A lysine stands out on the surface this binder has to cover. It rises from a target helix with a methionine beside it and an isoleucine one turn along, so whatever lies across it must answer a positive charge and a greasy surface at once. The target is outer membrane protein H from Gammaproteobacteria, a periplasmic chaperone of the Skp family. The binder is a 66-residue minibinder. All structures and outcomes here are computer predictions; nothing was measured at the bench.

Target sequence: MRKTWPLILFLFGWILPISNSCAEGKIGYVDMNALINQSPQILAANQTLTTEFEEQNNRISQQEADLQLLENTISKEGNFMTPDKLLELQERTRILDRQVRRAKEDMKDSITIRNSQLVDDVQNKIKTVVAEYAEANGYDAILINAILYANKNIDITDEILQKLRADYSSGE
Starting binder: SEERRRRRRRMLDFLLEIFEEAQEDYEESLEDLDFIERKYKKRLFRRITKVLIELFERIMNEDDDD

Here is the predicted structure of the unmutated complex.
Amino acid sequence: MRKTWPLILFLFGWILPISNSCAEGKIGYVDMNALINQSPQILAANQTLTTEFEEQNNRISQQEADLQLLENTISKEGNFMTPDKLLELQERTRILDRQVRRAKEDMKDSITIRNSQLVDDVQNKIKTVVAEYAEANGYDAILINAILYANKNIDITDEILQKLRADYSSGE
Amino acid sequence: SEERRRRRRRMLDFLLEIFEEAQEDYEESLEDLDFIERKYKKRLFRRITKVLIELFERIMNEDDDD
Repeated sequence: MRKTWPLILFLFGWILPISNSCAEGKIGYVDMNALINQSPQILAANQTLTTEFEEQNNRISQQEADLQLLENTISKEGNFMTPDKLLELQERTRILDRQVRRAKEDMKDSITIRNSQLVDDVQNKIKTVVAEYAEANGYDAILINAILYANKNIDITDEILQKLRADYSSGE
Repeated sequence: SEERRRRRRRMLDFLLEIFEEAQEDYEESLEDLDFIERKYKKRLFRRITKVLIELFERIMNEDDDD
């Protein structure tokens, strides 16, 4: 039986030049603080909220003015009133004071709720824009945590900001 | 006018107090979230509050321009 060793060596030669790639992942980086500070979506939503909270504040300011009027009337004219009239004004003052305090607490609760809703909306918008950009450009992951270094090839913050600005200009 | 300036001052002081209290209540509501999510939610809430204050200040300055 003749040796077939040359054929076997030929097969091993073909195997040896196989380039050994490590697992490759395309990683991006986003500076979330830059997105938070520069996102136009926050400005647009806040203009609507400003009108709502201005209306609540105007109502509270009117109630405080009414309370001040009652307190001034009691202070300046209380000694010239009948006991029944003075007691009536003092009771109305206590009721209005409680209503003012309740209205202020309701405004704080409204601010907390509305601002937390806006946080969620902006966060979801950013997540959506980043995910769409990452999928379209072949990224496997996007880092948002603090890192010591990111070269500009993996930093996509400006591209995400451009998308956020474009979406704002086109009506979100 | 001096009365418009006093009303604007009272409005701003009230809003600053309410926003500070709202920030504290919001941060307390986040205690069950992981550290990273809590960090960025707090940051966003603070940014929204800053923008609201700036818009209110602009509105009050427009009232002064009549």

The lysine is K108 of the target. Around it the site is almost entirely helical: one target helix contributes residues from M32 to S61, another those from K104 to K127. The starting binder met them with two helices of its own. On its helix 1, F14, I18, F19 and A22 made greasy contacts and D25 formed a salt bridge with the target's K108. On its helix 2, a longer row from Y40 to F56 lay along the target, with binder K41 paired to the target's D120. Each candidate below was built on the incumbent, the design holding first place at that moment, and compared with it.

The first candidate carried two mutations on helix 2: Y to F at position 40 and L to H at position 55. Y40 had rested on the target's M32 and I144, its side chain hydrogen-bonded to the backbone of I144. L55 had touched the target's L43, N46 and Q47. The candidate ranked far better and became the incumbent. F40 now lay against the target's M32, I36, Q123 and I126, while H55 had moved to T50 and E54. A ring without a hydroxyl probably suits that greasy pocket better, though the two mutations were not separated.

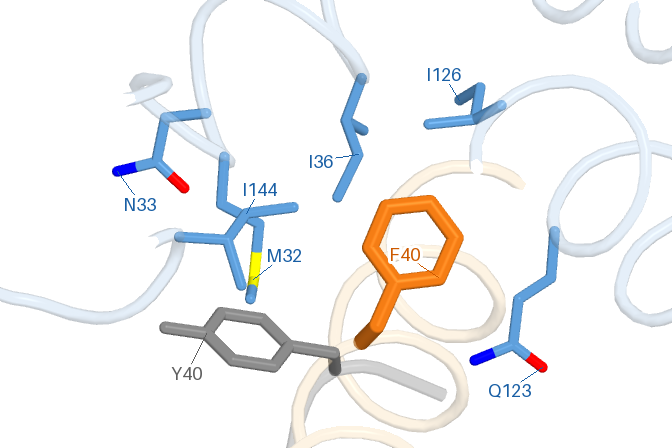
Y to F at position 40, old side chain in gray and new one in orange, with target residues M32, N33, I36, Q123, I126 and I144 in blue. Only one of the repeated predictions is pictured each time, with dashes for its possible hydrogen bonds; only those that persist from model to model count as bonds in the text.

Next came three mutations, again on helix 2: L to I at position 44, R to F at position 47 and H to A at position 55. L44 had sat among the target's I36, I42, V119 and V122. R47 had touched the target's I36 and hydrogen-bonded to N37, and H55 had rested on T50 and E54. This candidate ranked better, and all three mutations were carried forward. I44 kept I36, V119 and V122 and added Q123; F47 spread over the target's I36, N37, I42 and L43; A55 only grazed T50. Trading a charged side chain for an aromatic one among greasy neighbours is a likely contributor, but the gain belongs to the set.

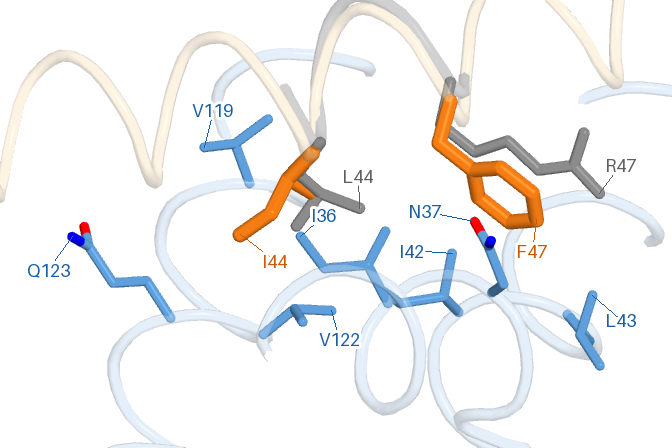
L to I at position 44 and R to F at position 47, with target residues I36, N37, I42, L43, V119, V122 and Q123.

The following candidate combined F to A at position 14 on helix 1 with E to Q at position 37 and I to L at position 44 on helix 2. F14 had lain on the target's K104, E37 had sat loosely near Q123 and K127, and I44 had filled the space between I36, V119, V122 and Q123. The candidate ranked worse, and the incumbent stayed. A14 found no lasting contact, Q37 kept only a light touch on Q123, and L44 lost Q123. Alanine is probably too small to reach the target from position 14, though the other two mutations may share the blame.

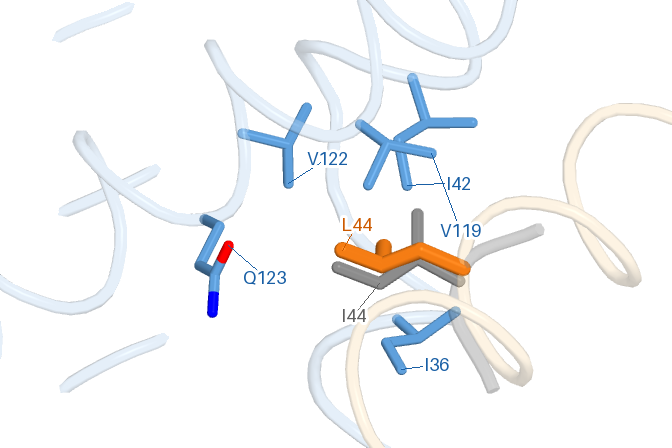
I to L at position 44, with target residues I36, I42, V119, V122 and Q123.

Three mutations near the start of helix 2 came next: K to E at position 39, K to W at position 41 and F to H at position 45. K39 had touched the target's M32. K41 had lain along V119 and Q123, with a salt bridge to the target's D120 and a hydrogen bond to Q123. F45 had sat on N115 and V119. Predicted binding was greatly reduced, and the incumbent was kept. The model did not settle on a placement for this candidate, so it offers no new contacts to read. One plausible cost is that tryptophan has no positive charge to set against D120.

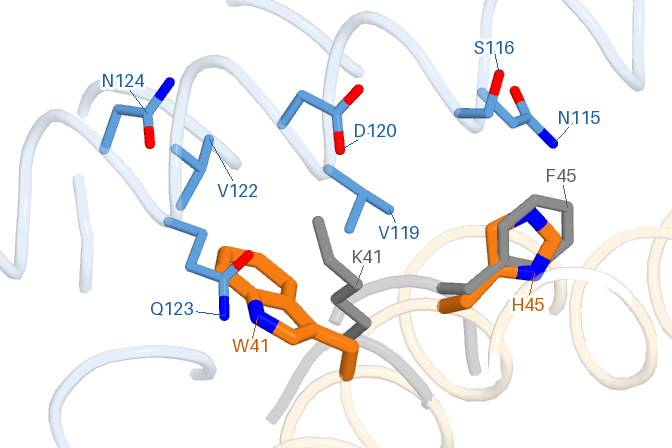
K to W at position 41 and F to H at position 45, laid onto the earlier design's pose, with target residues N115, S116, V119, D120, V122, Q123 and N124.

Another candidate carried F to K at position 19, I to F at position 48 and F to L at position 56. F19, on helix 1, had touched the target's F53 and I111. I48 had lain on N46, N115 and L118, its backbone hydrogen-bonded to N46, and F56 had covered T50, F53 and E54 of the target. The modelled interaction got much weaker, so nothing was carried forward. K19 and L56 held no steady contact. F48 did reach more of the target, namely I42, A45, L49, N115, L118 and V119, but that did not rescue the design. A charged lysine in place of a ring beside F53 and I111 is a reasonable suspect.

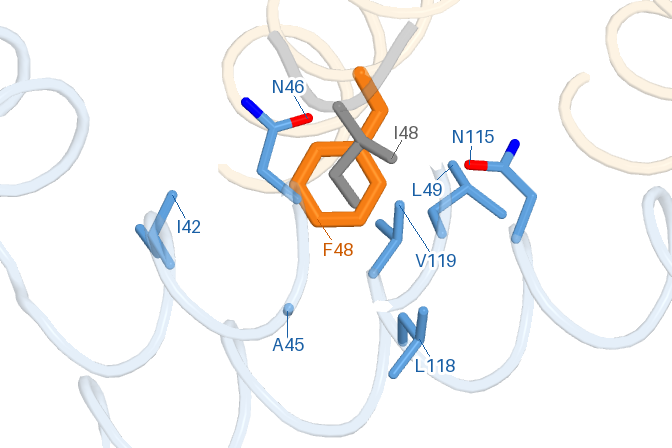
I to F at position 48, with target residues I42, A45, N46, L49, N115, L118 and V119.

Two helix 2 mutations followed: I to Q at position 36 and L to Y at position 52. The binder's I36 had touched the target's I144, in a loop, and L52 had sat against L49, T50 and F53. The candidate ranked far worse, leaving the incumbent in place. Both newcomers made polar contacts, Q36 a hydrogen bond to the target's N145 and Y52 one to N57. Y52 held on to L49 and T50 but gave up F53, as did the binder's F19. Tyrosine is bulkier and more polar than leucine, which may not suit this greasy spot.

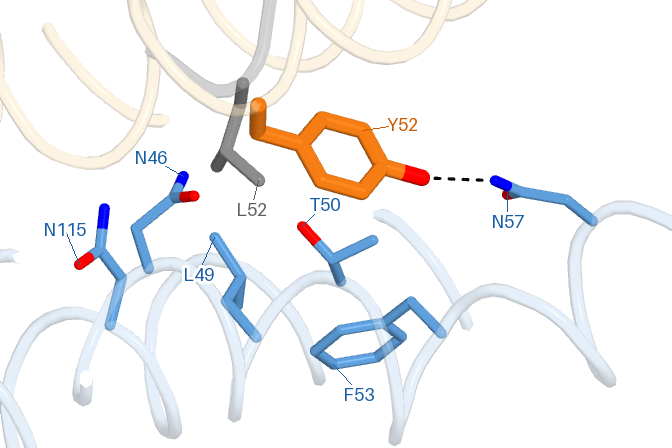
L to Y at position 52, with target residues N46, L49, T50, F53, N57 and N115.

The next pair was E to M at position 21 on helix 1 and F to L at position 56 on helix 2. E21 had formed a salt bridge with the target's K108, and F56 had covered T50, F53 and E54. Predicted binding dropped sharply, and the incumbent was unchanged. M21 still touched K108, but greasily, while L56 shifted to the target's N57 and lost its former partners. Methionine cannot balance a lysine's charge, which may explain part of the loss; the leucine may explain the rest.

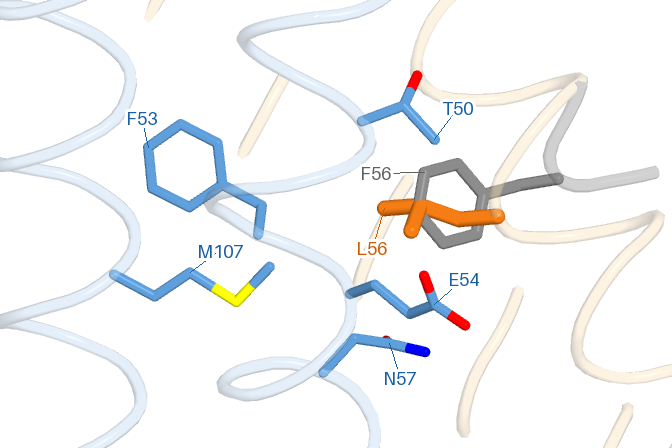
F to L at position 56, with target residues T50, F53, E54, N57 and M107.

Two more helix 2 positions changed together in the next candidate: R to H at position 43 and F to V at position 56. R43 had hydrogen-bonded to the target's N33 and rested on I36, and F56 had covered T50, F53 and E54. The candidate ranked far worse and was dropped. No reliable placement emerged, so contacts cannot explain the result. Valine is much smaller than phenylalanine and probably fills less of the space near the target's F53, but the histidine cannot be cleared.

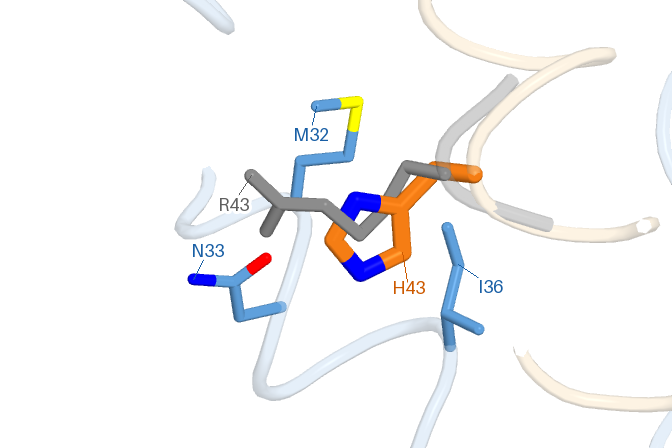
R to H at position 43, with target residues M32, N33 and I36.

Then came E to W at position 21 and K to L at position 39. E21 had its salt bridge with the target's K108, and K39 its contact with M32. Together these mutations were expected to hurt badly, and the incumbent stood. Here too the model gave no trustworthy placement. Both mutations swap a charged side chain for a greasy one, and losing the acid opposite K108 is the more readily understood cost.

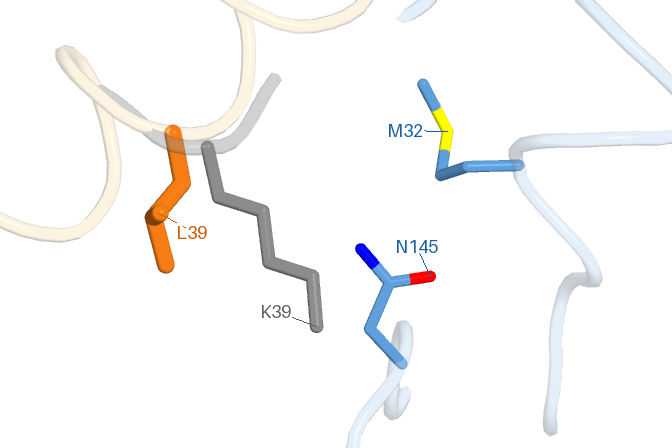
K to L at position 39, with target residues M32 and N145.

A candidate with M to H at position 11, K to M at position 39 and V to D at position 51 touched both helices. M11 had rested on the target's I60, K39 on M32 and V51 on N46. The modelled interaction became far weaker, and none of the three was kept. H11 hydrogen-bonded to the target's N57 and E64 and also touched I60 and S61; D51 hydrogen-bonded to N46; M39 held nothing. New polar contacts therefore did not make up for the change. Putting a charge at position 51, where a small greasy side chain had been, may be the main cost, and contacts from the binder's F19 and L52 to F53 were lost as well.

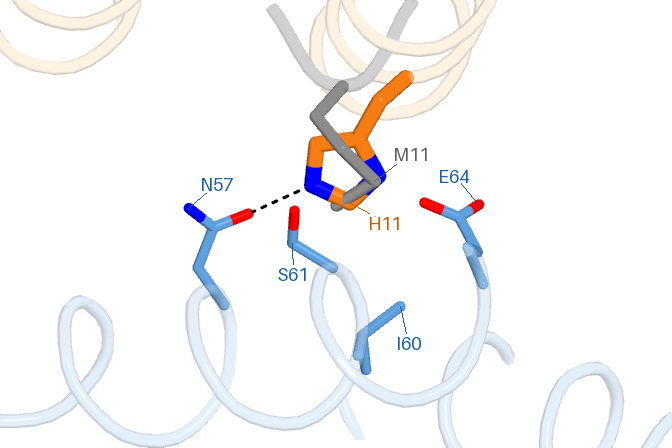
M to H at position 11, with target residues N57, I60, S61 and E64.

In the next candidate, Y to S at position 26 on helix 1 was joined by F to M at position 47 on helix 2. Y26 had touched the target's S116, and F47 had spread over I36, N37, I42 and L43. It ranked far worse than the incumbent, which remained. The predicted placement was too uncertain to yield contacts. Each mutation removes an aromatic ring that had lain on the target, and that shared loss is the simplest explanation.

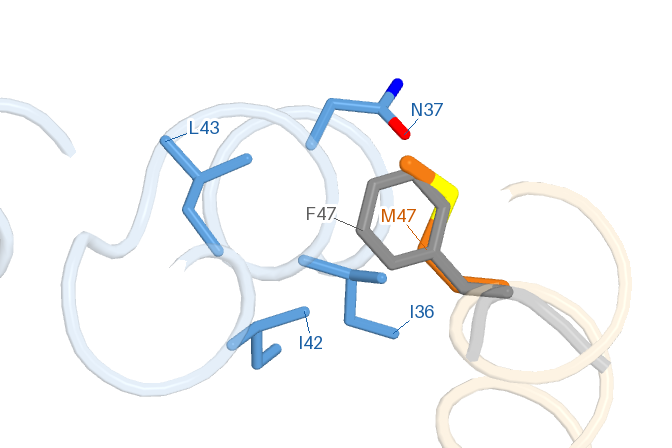
F to M at position 47, with target residues I36, N37, I42 and L43.

Three conservative-looking mutations on helix 2 were taken together: E to D at position 37, I to V at position 44 and I to M at position 48. E37 had sat loosely near the target's Q123 and K127. I44 had touched I36, V119, V122 and Q123. I48 had lain on N46, N115 and L118, with its backbone hydrogen-bonded to N46. Predicted binding was far lower, and the incumbent held. D37 actually gained a hydrogen bond to Q123 and a salt bridge with K127, and M48 found A45 and L49 while losing the backbone bond. V44, however, kept only I36 and V119. Valine's smaller side chain may leave a gap there, though the methionine is also a candidate for blame.

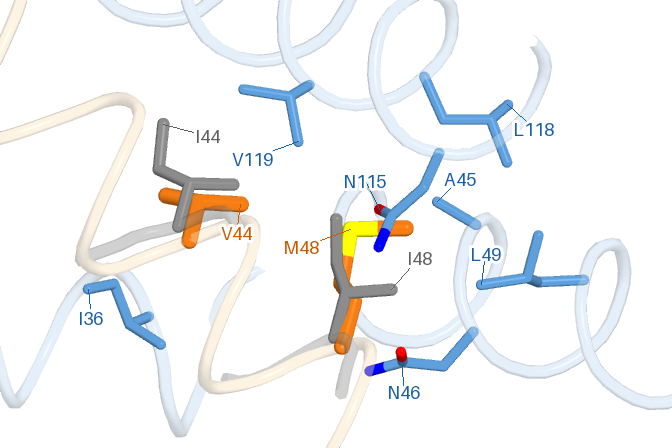
I to M at position 48 and I to V at position 44, with target residues I36, A45, N46, L49, N115, L118 and V119.

D to G at position 25 on helix 1 and A to V at position 55 on helix 2 made up another candidate. D25 had formed a salt bridge with the target's K108, while A55 had only grazed T50. The result ranked far worse, and neither mutation was carried forward. V55 made a fuller contact with T50, but G25 made none, and the binder's K41 lost its hydrogen bond to Q123. Glycine brings no charge to meet K108, which probably outweighed the small gain at T50.

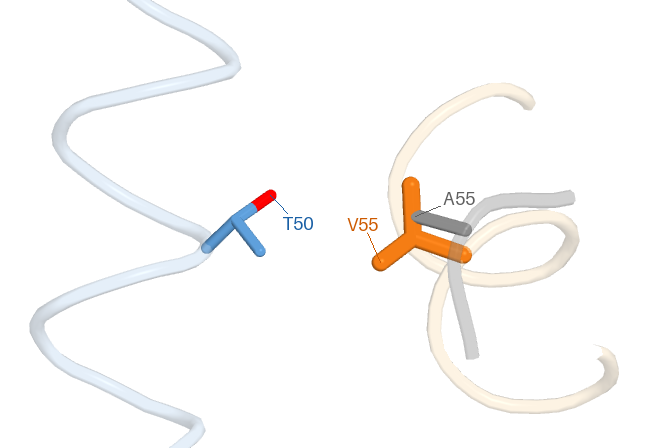
A to V at position 55, with target residue T50.

The next candidate paired F to L at position 19 with K to Q at position 41. F19 had lain on the target's F53 and I111. K41 had touched V119 and Q123, paired with D120 and hydrogen-bonded to Q123. Predicted binding was greatly reduced, so the incumbent stayed as it was. With no dependable placement, the contacts are silent. Glutamine is polar but uncharged, so it cannot replace the salt bridge to D120; how much the leucine added is unknown.

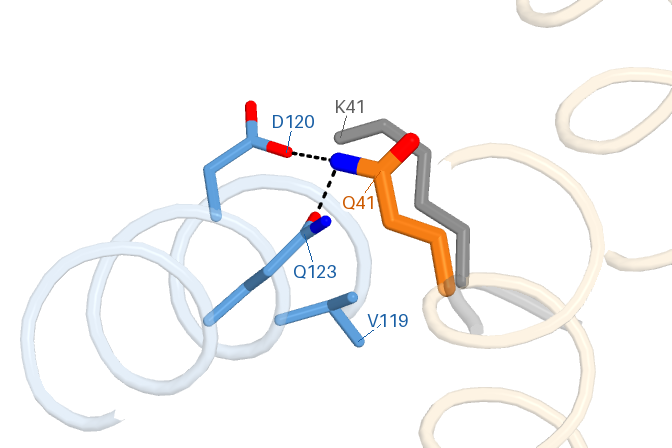
K to Q at position 41, with target residues V119, D120 and Q123.

I to M at position 18 and I to N at position 44 came next, one on each helix. I18 had sat on the target's M107, K108 and I111, and I44 among I36, V119, V122 and Q123. The modelled interaction got far weaker, and the incumbent was retained. Again the model could not place the binder with assurance. Asparagine is polar and would sit poorly among the target's isoleucine and valines, which makes it the likelier culprit.

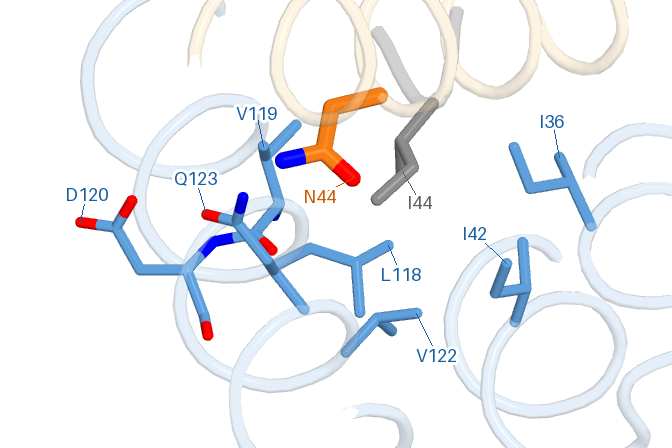
I to N at position 44, laid onto the earlier design's pose, with target residues I36, I42, L118, V119, D120, V122 and Q123.

A further candidate took I to V at position 18, D to A at position 25 and I to L at position 36. I18 had touched the target's M107, K108 and I111, D25 had paired with K108, and the binder's I36 had touched I144. It ranked worse, and the incumbent kept its place. V18 let go of M107, A25 touched nothing, and L36 stayed on I144. The missing acid beside K108 is a sensible explanation, with the shorter valine a possible second one.

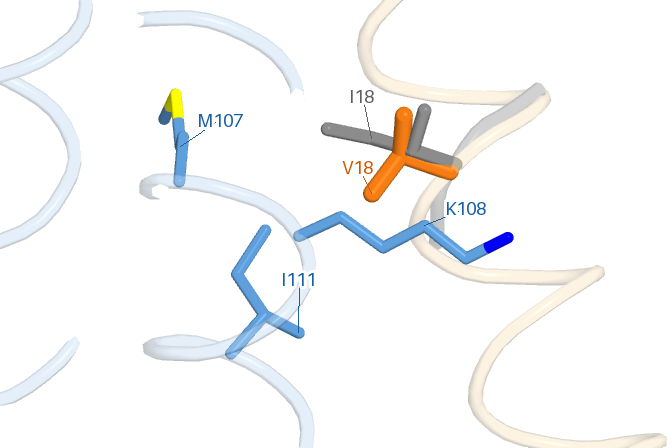
I to V at position 18, with target residues M107, K108 and I111.

M to Q at position 11 and I to E at position 36 were combined next. M11 had rested on the target's I60, and the binder's I36 on I144. This candidate ranked better and took over as the incumbent, with both mutations kept. Q11 now touched the target's S61, and E36 touched nothing steadily. Nearby, F14 gained I60 and M107, while the salt bridge from the binder's E21 to K108 was lost. The contacts do not fully account for the gain; perhaps polar side chains simply cost little at these lightly engaged positions.

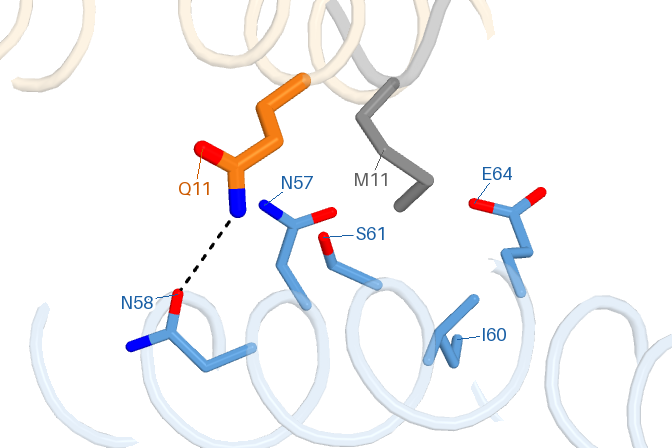
M to Q at position 11, with target residues N57, N58, I60, S61 and E64.

On that new incumbent, the following candidate placed F to D at position 14, F to L at position 56 and I to E at position 59. F14 had lain on the target's I60, K104 and M107, F56 on T50, F53 and E54, and I59 had only brushed T50 and E54. The candidate ranked worse and was set aside. D14 formed a salt bridge with the target's K104 but sat near its E64, L56 kept F53 and E54 but not T50, and E59 came up against E54. Two new acids near target glutamates would be expected to repel, which may have cancelled the benefit of the salt bridge.

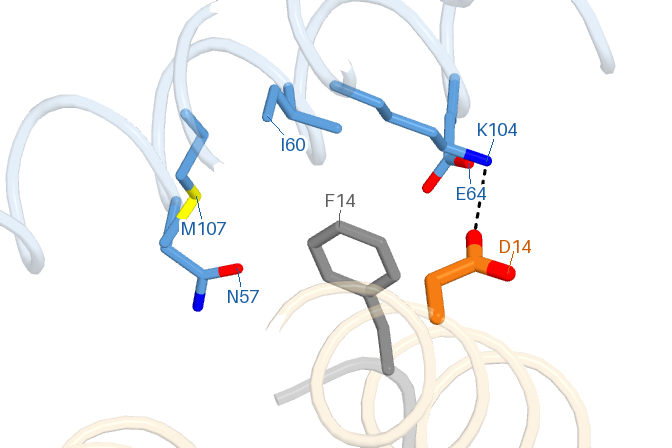
F to D at position 14, with target residues N57, I60, E64, K104 and M107.

R to K at position 4 and V to F at position 51 formed the next candidate. R4, near the start of helix 1, had touched nothing on the target, and V51 had rested on N46. Predicted binding was much reduced, and the incumbent stayed. K4 was as idle as R4, and F51 still touched only N46. Elsewhere the binder's F40 lost I36 and K127, and I48 lost I42. Since position 4 kept both its charge and its lack of contact, suspicion falls on the phenylalanine, whose bulk may have disturbed its neighbours.

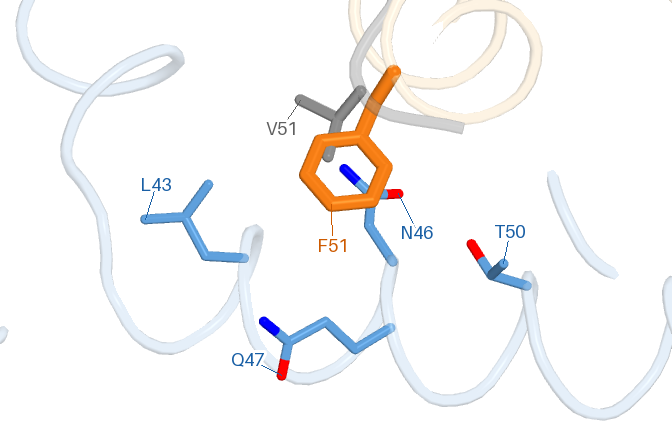
V to F at position 51, with target residues L43, N46, Q47 and T50.

The overall best was therefore the candidate with Q11 and E36, which also carried F40, I44, F47 and A55 from earlier rounds. It ranked far better than the starting design, and its predicted interface was a confident one.

Final binder: SEERRRRRRRQLDFLLEIFEEAQEDYEESLEDLDFEERKFKKRIFRFITKVLIEAFERIMNEDDDD

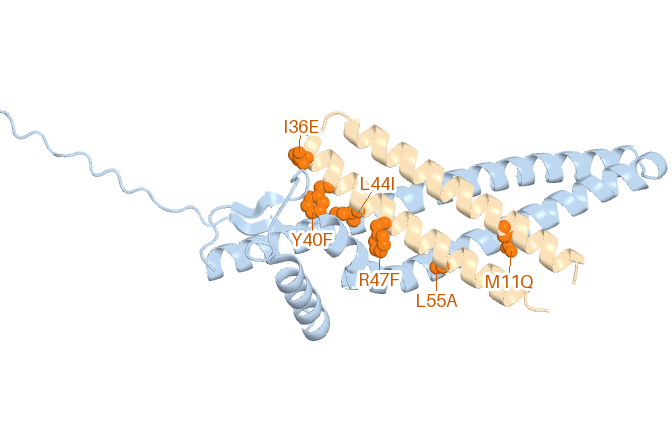
The whole final complex, target in pale blue and binder in pale orange, with the side chains that differ from the start as orange spheres.

What the predictions favor is a greasy, partly aromatic stripe with a few well-placed charges. Every candidate carried more than one mutation, so these lessons about single positions are leanings, not proofs.

The core lies on helix 2. Position 40 favors phenylalanine, reaching the target's M32, I36 and I126, and position 47 favors phenylalanine over I36, I42 and L43. Position 44 favors isoleucine between I36, V119 and V122; leucine, valine and asparagine there all appeared in weaker designs. Positions 48 and 52 are best left as isoleucine and leucine, and position 56 as phenylalanine, since leucine and valine there never accompanied a gain. Position 51 seems to want its small valine, neither charged nor bulky. On helix 1, phenylalanine at 14 and 19 and isoleucine at 18 cover I60, M107, I111 and F53, and no replacement tried at those positions came with an improvement.

Charge matters at particular points. A lysine at 41 answers the target's D120, and an acid at 25 answers K108. An acid at 21 also looks worth keeping, although the final design shows only a looser contact there, without the salt bridge. At the edges, positions 11 and 36 accepted glutamine and glutamate, and position 55 did well with alanine.

The things to avoid are polar or charged side chains within the greasy stripe, smaller replacements for its aromatic rings, and new acids near the target's E54 and E64. An added hydrogen bond or a wider contact is not enough by itself: several weaker candidates had one or the other. Testing the favored mutations one at a time would show which of them the predictions truly depend on.